# Side-chain replacements in a minibinder against a Flavobacteriales protein

The starting design was a minibinder of 64 residues, with an N-terminal loop leading into helices. It had no reliably predicted position on its target, a type I restriction enzyme R protein N-terminal domain-containing protein from Flavobacteriales. All structures and binding effects here were computed, and experiments might show otherwise.

Target sequence: MQVPKLNFENDFDLQIKQDKDTFFIYDLARKMWLVLTPEEWVRQHWLHYFHIVKKKNLSSLILEQKLELNGTTKRIDLLVTEKTKPKILIECKAPNIALKEIHFEQIARYNSLIGAQQIIISNGLHHIFAELTETGYQFRKAMD

Starting binder sequence: LTYGGDEDADEYKKRYNLDAFRLGLRQSKAEGYKNPKKFKKLLDLYEKKYPDEYKEIIRDFLAQ

Structure prediction before any mutation:
Amino acid sequence: MQVPKLNFENDFDLQIKQDKDTFFIYDLARKMWLVLTPEEWVRQHWLHYFHIVKKKNLSSLILEQKLELNGTTKRIDLLVTEKTKPKILIECKAPNIALKEIHFEQIARYNSLIGAQQIIISNGLHHIFAELTETGYQFRKAMD
Amino acid sequence: LTYGGDEDADEYKKRYNLDAFRLGLRQSKAEGYKNPKKFKKLLDLYEKKYPDEYKEIIRDFLAQ
Repeated sequence: MQVPKLNFENDFDLQIKQDKDTFFIYDLARKMWLVLTPEEWVRQHWLHYFHIVKKKNLSSLILEQKLELNGTTKRIDLLVTEKTKPKILIECKAPNIALKEIHFEQIARYNSLIGAQQIIISNGLHHIFAELTETGYQFRKAMD
Repeated sequence: LTYGGDEDADEYKKRYNLDAFRLGLRQSKAEGYKNPKKFKKLLDLYEKKYPDEYKEIIRDFLAQ
């Protein structure tokens, strides 16, 4: 299996192992080996970005937590918290999935329940950044 | 970290901001316009920022 090089400023030391025909990637926050998929590759890059570059404790990074919305269960990809408060909600897509405005509208609905101050939508190659302001979401070209 | 795509980042930002504007209009209407100062700030922001698209979006919103 080949994983694409993603658009991150750093080369993270991601732990990968192979068992027969299956590749696994280690999740530092959940302390477990996960089946390596293209989406998991993206999610683990964001985990390392926040932990290594933005200096967030692993305990403040919540991965794949389930959320009830309108009688259905949705899974949060990655939530960055600060003092238990939601700060950044990240939605990860596989690199071959083009990011679309409908993806933003779906994440904005989930965020109405969570209250994160920022949303990131990323397929690892393209990153869309939005801030929640008093007038709604405002999109930015970069993450500061 | 930046957007990273081939498309001009200003074009991406604009498309997504206009979608956020439409969402804000729908949310204000769904709430019965209970916060008119917030609604006016939303309108003023987009009328200044994207005046041509603002006119089109408002026309469509009022026709609903």

Each mutant carried one replacement and was compared with the template, the best design up to that point.

## Mutant 1: K38H

The binder's Lys38 lay in helix 2, with no assignable target partners. With K38H, the complex was predicted to be about as stable as before. The histidine only grazed target Glu134, probably too lightly to matter, and the template was unchanged.

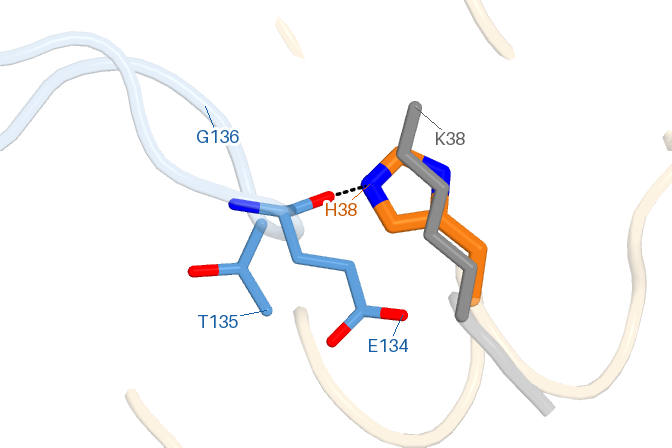
K38H near target Glu134, Thr135 and Gly136, with the old side chain gray, the new one orange and target residues blue. Throughout, dashed lines are the polar contacts of just the one model drawn; some don't hold up in repeat predictions, and the text doesn't count them.

## Mutant 2: T2K

Thr2, in the binder's opening loop, likewise had no dependable contacts. The predicted outcome of T2K was a gain in binding, and this mutant became the template. The lysine brushed target Asn7, His127, Phe129, Lys141 and Ala142, contacts too faint to explain the gain.

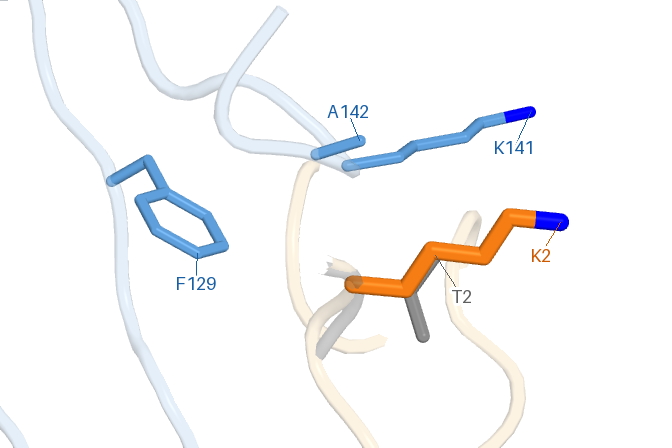
T2K beside target Phe129, Lys141 and Ala142.

## Mutant 3: D10L

Asp10, in binder helix 1, lay against target Lys141 and formed a salt bridge with it. If D10L were made, the prediction ran, binding would be severely compromised. The mutant could not be placed reliably, perhaps because leucine offered no negative charge to pair with the lysine. Asp10 stayed.

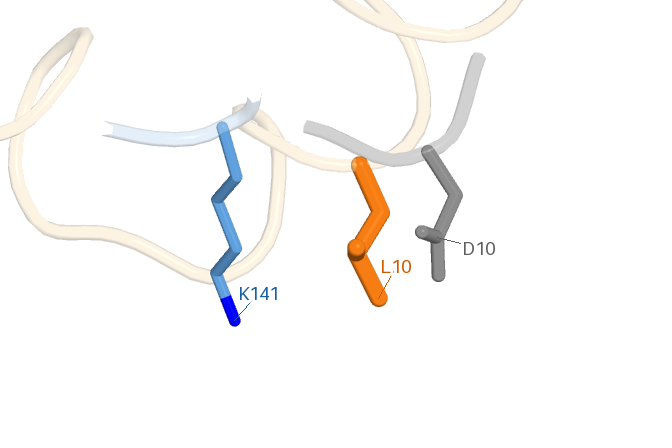
D10L beside target Lys141.

## Mutant 4: Y16N

Tyr16, in binder helix 1, hydrogen-bonded to the target backbone at Leu99 and Lys100 and nestled among Lys100, Glu101, Phe104, Ile128 and Phe139. With Y16N introduced, the computed verdict for binding was impairment, and tyrosine was kept. No dependable arrangement emerged. Asparagine can form hydrogen bonds, but was probably too short to fill this site and reach that backbone.

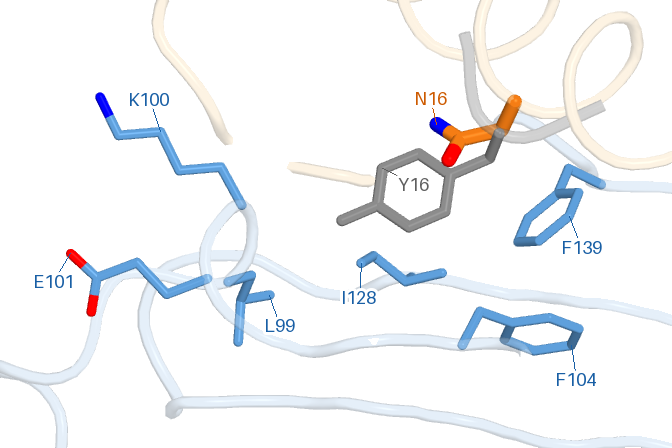
Y16N among target Leu99, Lys100, Glu101, Phe104, Ile128 and Phe139.

## Mutant 5: Y3T

The binder's loop residue Tyr3 rested on target His126 and Ile128, while its backbone hydrogen-bonded to those of His127 and Lys141. Y3T was tried, and modelled binding dropped. The binder's placement became uncertain, suggesting that the ring had helped to align the loop for backbone pairing. Tyr3 remained.

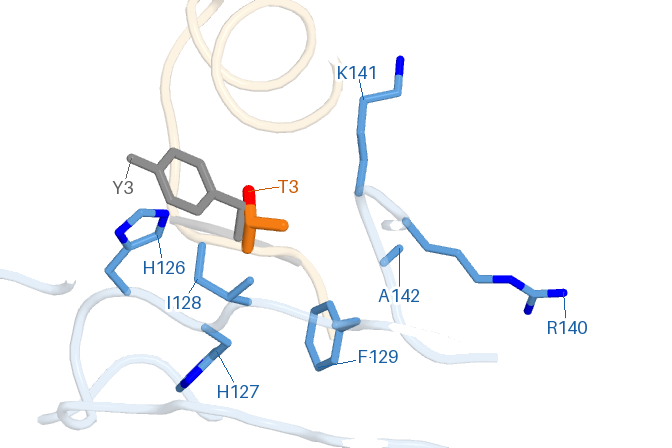
Y3T near target His126, His127, Ile128 and Lys141.

## Mutant 6: Y16V

Valine replaced the binder's Tyr16, which had joined backbone hydrogen bonding to contact with target Phe104, Ile128 and Phe139. When Y16V was applied, predicted binding went down sharply, and the template stood. No trustworthy complex resulted; valine presumably lacked both the reach and the hydroxyl that this site favored.

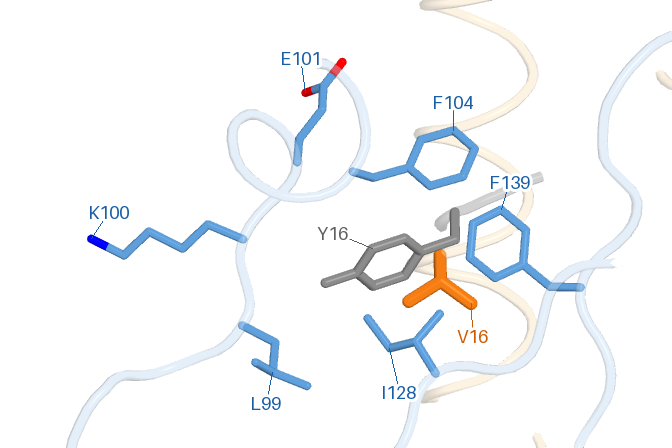
Y16V among target Leu99, Lys100, Phe104, Ile128 and Phe139.

## Mutant 7: K13V

Lys13, in binder helix 1, leaned on target Phe139 and Lys141. Once the binder acquired K13V, the complex was predicted to be far more stable, and the replacement joined T2K in the template. Valine kept both partners and added target Arg140. A compact nonpolar group probably suited the phenyl ring and the hydrocarbon stems of the basic residues, while removing a positive charge from their vicinity.

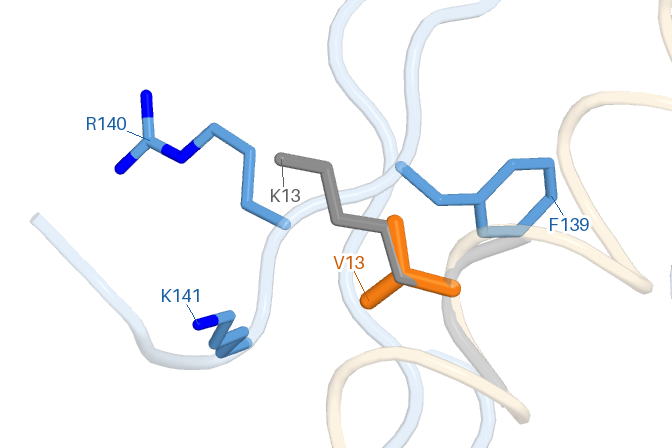
K13V against target Phe139, Arg140 and Lys141.

## Mutant 8: A20Y

Ala20, in binder helix 1, sat against target Phe104 and Tyr137. The computed outcome of A20Y was a large loss of binding, so alanine stayed.

Tyrosine added contact with target Phe139, but binder Tyr16 lost its packing against Phe104, as did binder Arg15 against target Glu101. The like-charge neighbor of binder Asp19 also switched from target Glu105 to Glu101. The bulky ring probably displaced a helix that alanine had allowed to lie close.

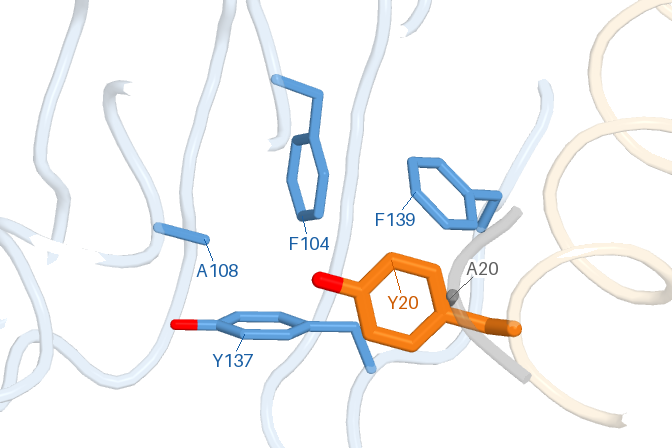
A20Y among target Phe104, Ala108, Tyr137 and Phe139.

## Mutant 9: Y3L

In this template, binder Tyr3 touched target His126 and paired its backbone with His127 and Lys141. Were Y3L made, binding would be expected to suffer, and tyrosine was retained. Leucine touched all those residues, but the backbone hydrogen bond to His127 disappeared, along with one from the backbone of binder Leu1 to target Glu9. As with threonine, the loop seemed less well aligned without the aromatic ring.

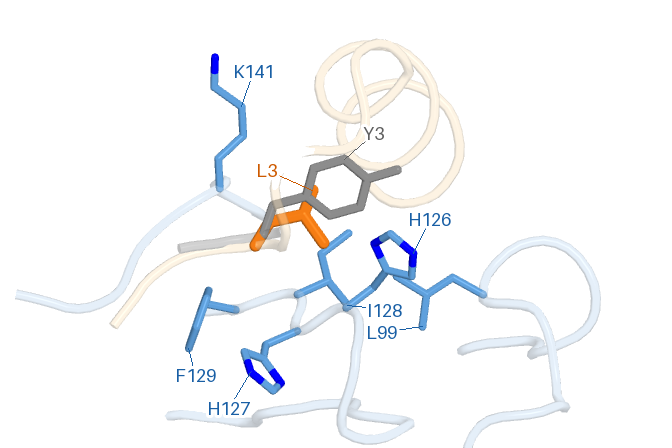
Y3L near target His126, His127, Ile128 and Lys141.

## Mutant 10: Y16V

With Val13 in the template, binder Tyr16 still reached the backbone of target Leu99 and Lys100 and the surrounding side chains. The predicted verdict on Y16V was severe impairment of binding, and the mutant was set aside. Valine touched only target Phe139, and binder Arg15 and Asp19 lost their hold on target Glu101. New contacts from binder Tyr3 to target Lys141 and binder Leu23 to target Glu105 apparently could not compensate.

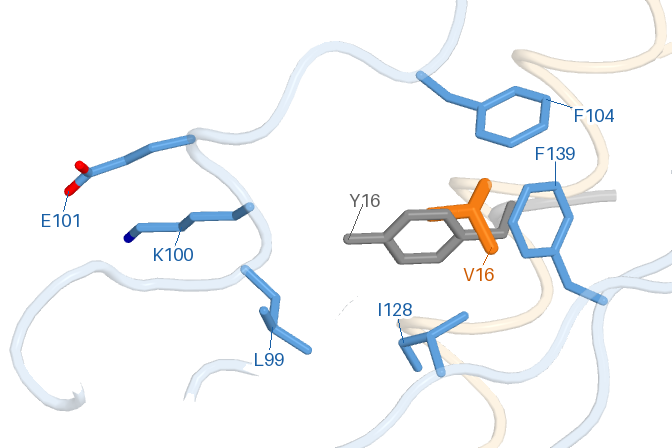
Y16V with target Leu99, Lys100, Glu101 and Phe139.

## Mutant 11: D19N

Asp19, in binder helix 1, lay against target Glu101 and Glu105, close to the latter's negative charge. D19N was tried, and modelled binding held roughly steady, leaving the template as it was. Asparagine kept both contacts and hydrogen-bonded to Glu105, while binder Leu1 settled against target Glu9. Exchanging repulsion for a hydrogen bond usually helps, and the contacts did not explain why it made little difference here.

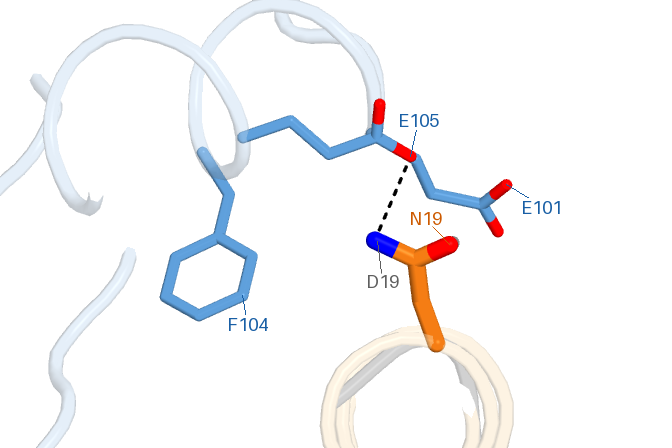
D19N beside target Glu101, Phe104 and Glu105.

## Mutant 12: D19A

Alanine replaced the same binder aspartate facing target Glu101 and Glu105. With D19A applied, predicted binding went up, and this mutant became the template. Alanine touched target Glu101 and Phe104. Since neutral asparagine had brought no gain, charge removal alone seemed insufficient; nonpolar contact with Phe104 and alanine's preference for helices probably contributed.

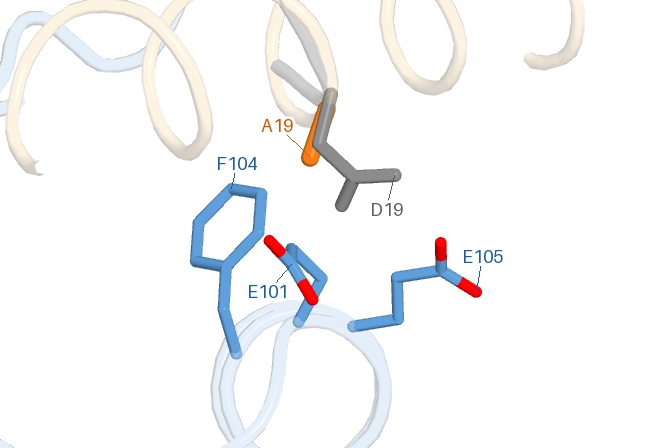
D19A beside target Glu101, Phe104 and Glu105.

## Mutant 13: Y16V

In the template bearing Ala19, binder Tyr16 retained its hydrogen bonds and its seat among target Phe104, Ile128 and Phe139. With Y16V, the complex was expected to be far less stable, so tyrosine stayed. Valine again reached only Phe139, while binder Ala19 and Ala20 parted from target Phe104 and Tyr137, respectively. A new hydrogen bond from the backbone of binder Lys2 to target Asn7 seemed a poor substitute for filling the site.

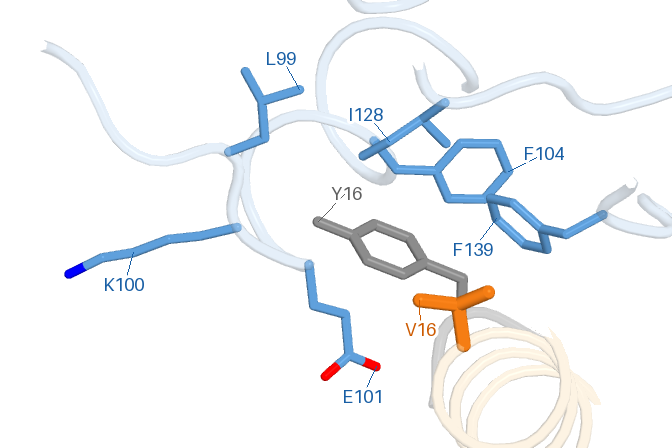
Y16V among target Lys100, Glu101, Phe104, Ile128 and Phe139.

## Mutant 14: L45P

Leu45, in binder helix 2, skimmed target Thr135 and Gln138. The modelled outcome of L45P was a loss of binding, and leucine was kept. Proline made no lasting target contact, and binder Lys49 lost its hydrogen bond to Gln138. Lacking a backbone amide hydrogen, proline probably distorted the helix that presented this lysine.

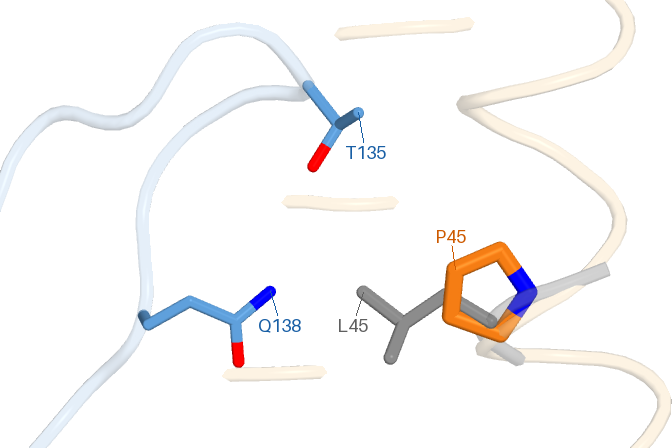
L45P near target Thr135 and Gln138.

## Mutant 15: L23I

Leu23, in binder helix 1, rested on target Phe104. If L23I were made, binding was predicted to be compromised, so the template stood. Isoleucine kept that contact and added target Glu105. The contacts gave no clear cause, although branching next to the backbone may have suited the helix less well.

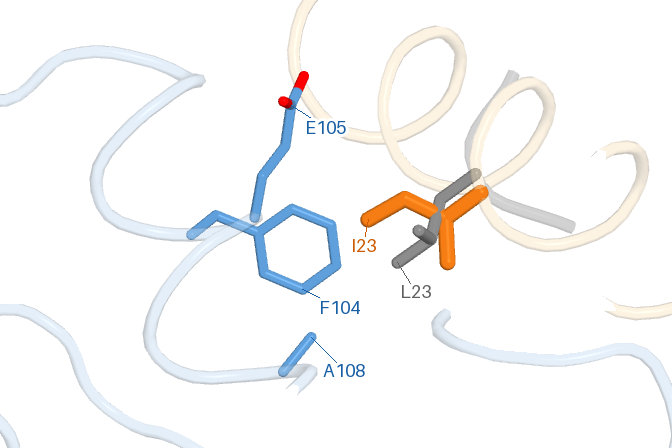
L23I beside target Phe104, Glu105 and Ala108.

## Mutant 16: N17M

Asn17, in binder helix 1, touched target Phe139 and hydrogen-bonded to its backbone. For N17M, the computed verdict was greatly impaired binding, and asparagine remained.

Methionine lay against target Gln138 and Phe139 without that hydrogen bond. Binder Val13, Ala19 and Ala20 lost contact with target Lys141, Phe104 and Tyr137, respectively, although the opening loop gained contacts with target Asn7 and Ile128. The short amide had probably held the helix in register, a role the longer nonpolar chain could not fill.

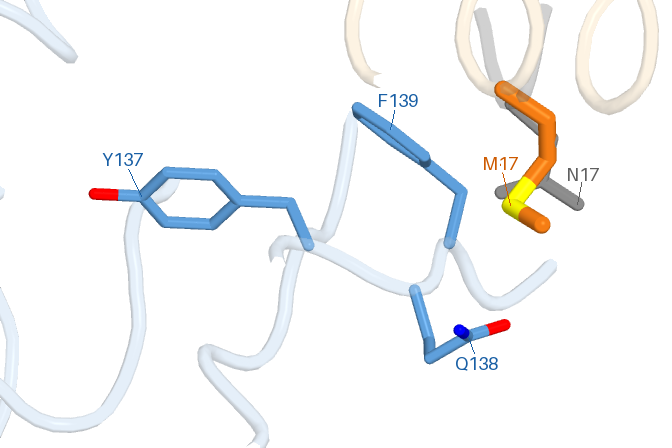
N17M against target Tyr137, Gln138 and Phe139.

## Mutant 17: L42H

Leu42, in binder helix 2, made only glancing contact with target Thr135. L42H was tried, and predicted binding fell, so leucine was retained. Histidine hydrogen-bonded to the backbone of Thr135, but binder Ala19 lost contact with target Phe104. The polar ring may have disturbed the binder's own packing, though the contacts left the cause open.

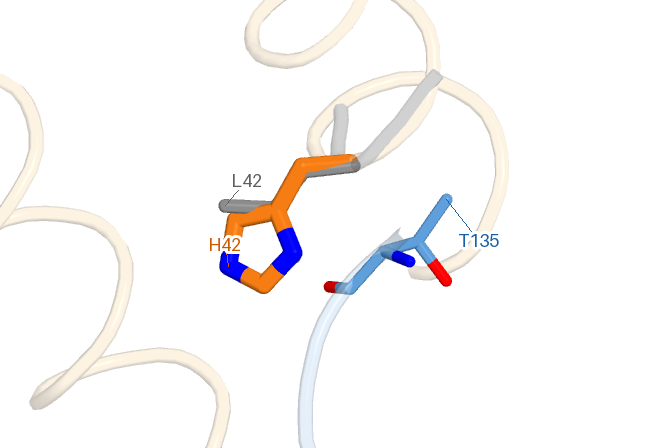
L42H beside target Thr135.

## The resulting design: T2K, K13V and D19A

Mutant 12 was the best of the series. It carried T2K, K13V and D19A, had a confidently modelled interface, and ranked far above the starting design in predicted binding.

Final binder sequence: LKYGGDEDADEYVKRYNLAAFRLGLRQSKAEGYKNPKKFKKLLDLYEKKYPDEYKEIIRDFLAQ

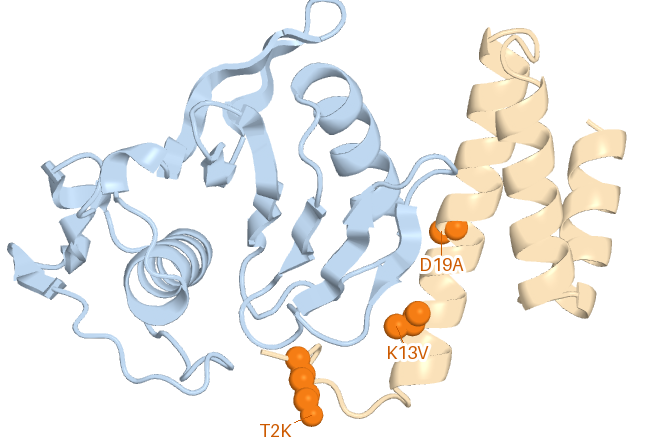
The whole final complex, with the target pale blue, the binder pale orange and side chains that differ from the start as orange spheres.

## What the target favored in a binder

Binder helix 1 carried most of the modelled interface, lying across target Phe104, Ile128, Tyr137 and Phe139. The predictions favored binder Tyr16 and Asn17, whose side chains combined packing with hydrogen bonds to the target backbone. Around them, they favored valine at position 13, small alanines at 19 and 20, and leucine over isoleucine at 23. In the opening loop, they preferred lysine to threonine at 2, and tyrosine at 3, where the binder and target backbones paired.

Complementary charges bordered this patch, with an acid favored at binder position 10, opposite target Lys141. Binder Arg15, Arg26 and Lys41 formed salt bridges with target Glu101, Glu105 and Glu134, respectively. Binder Leu1 lay among target Phe8, Trp46, Tyr49 and His127, and binder Tyr46 and Lys49 hydrogen-bonded to target Gln138. Of these positions, only 10 was tested by replacement.

The predictions argued against shortening the side chain at binder position 16, putting nonpolar chains at 10 or 17, adding bulk at 20, or giving up the helix 2 leucines for histidine at 42 or proline at 45.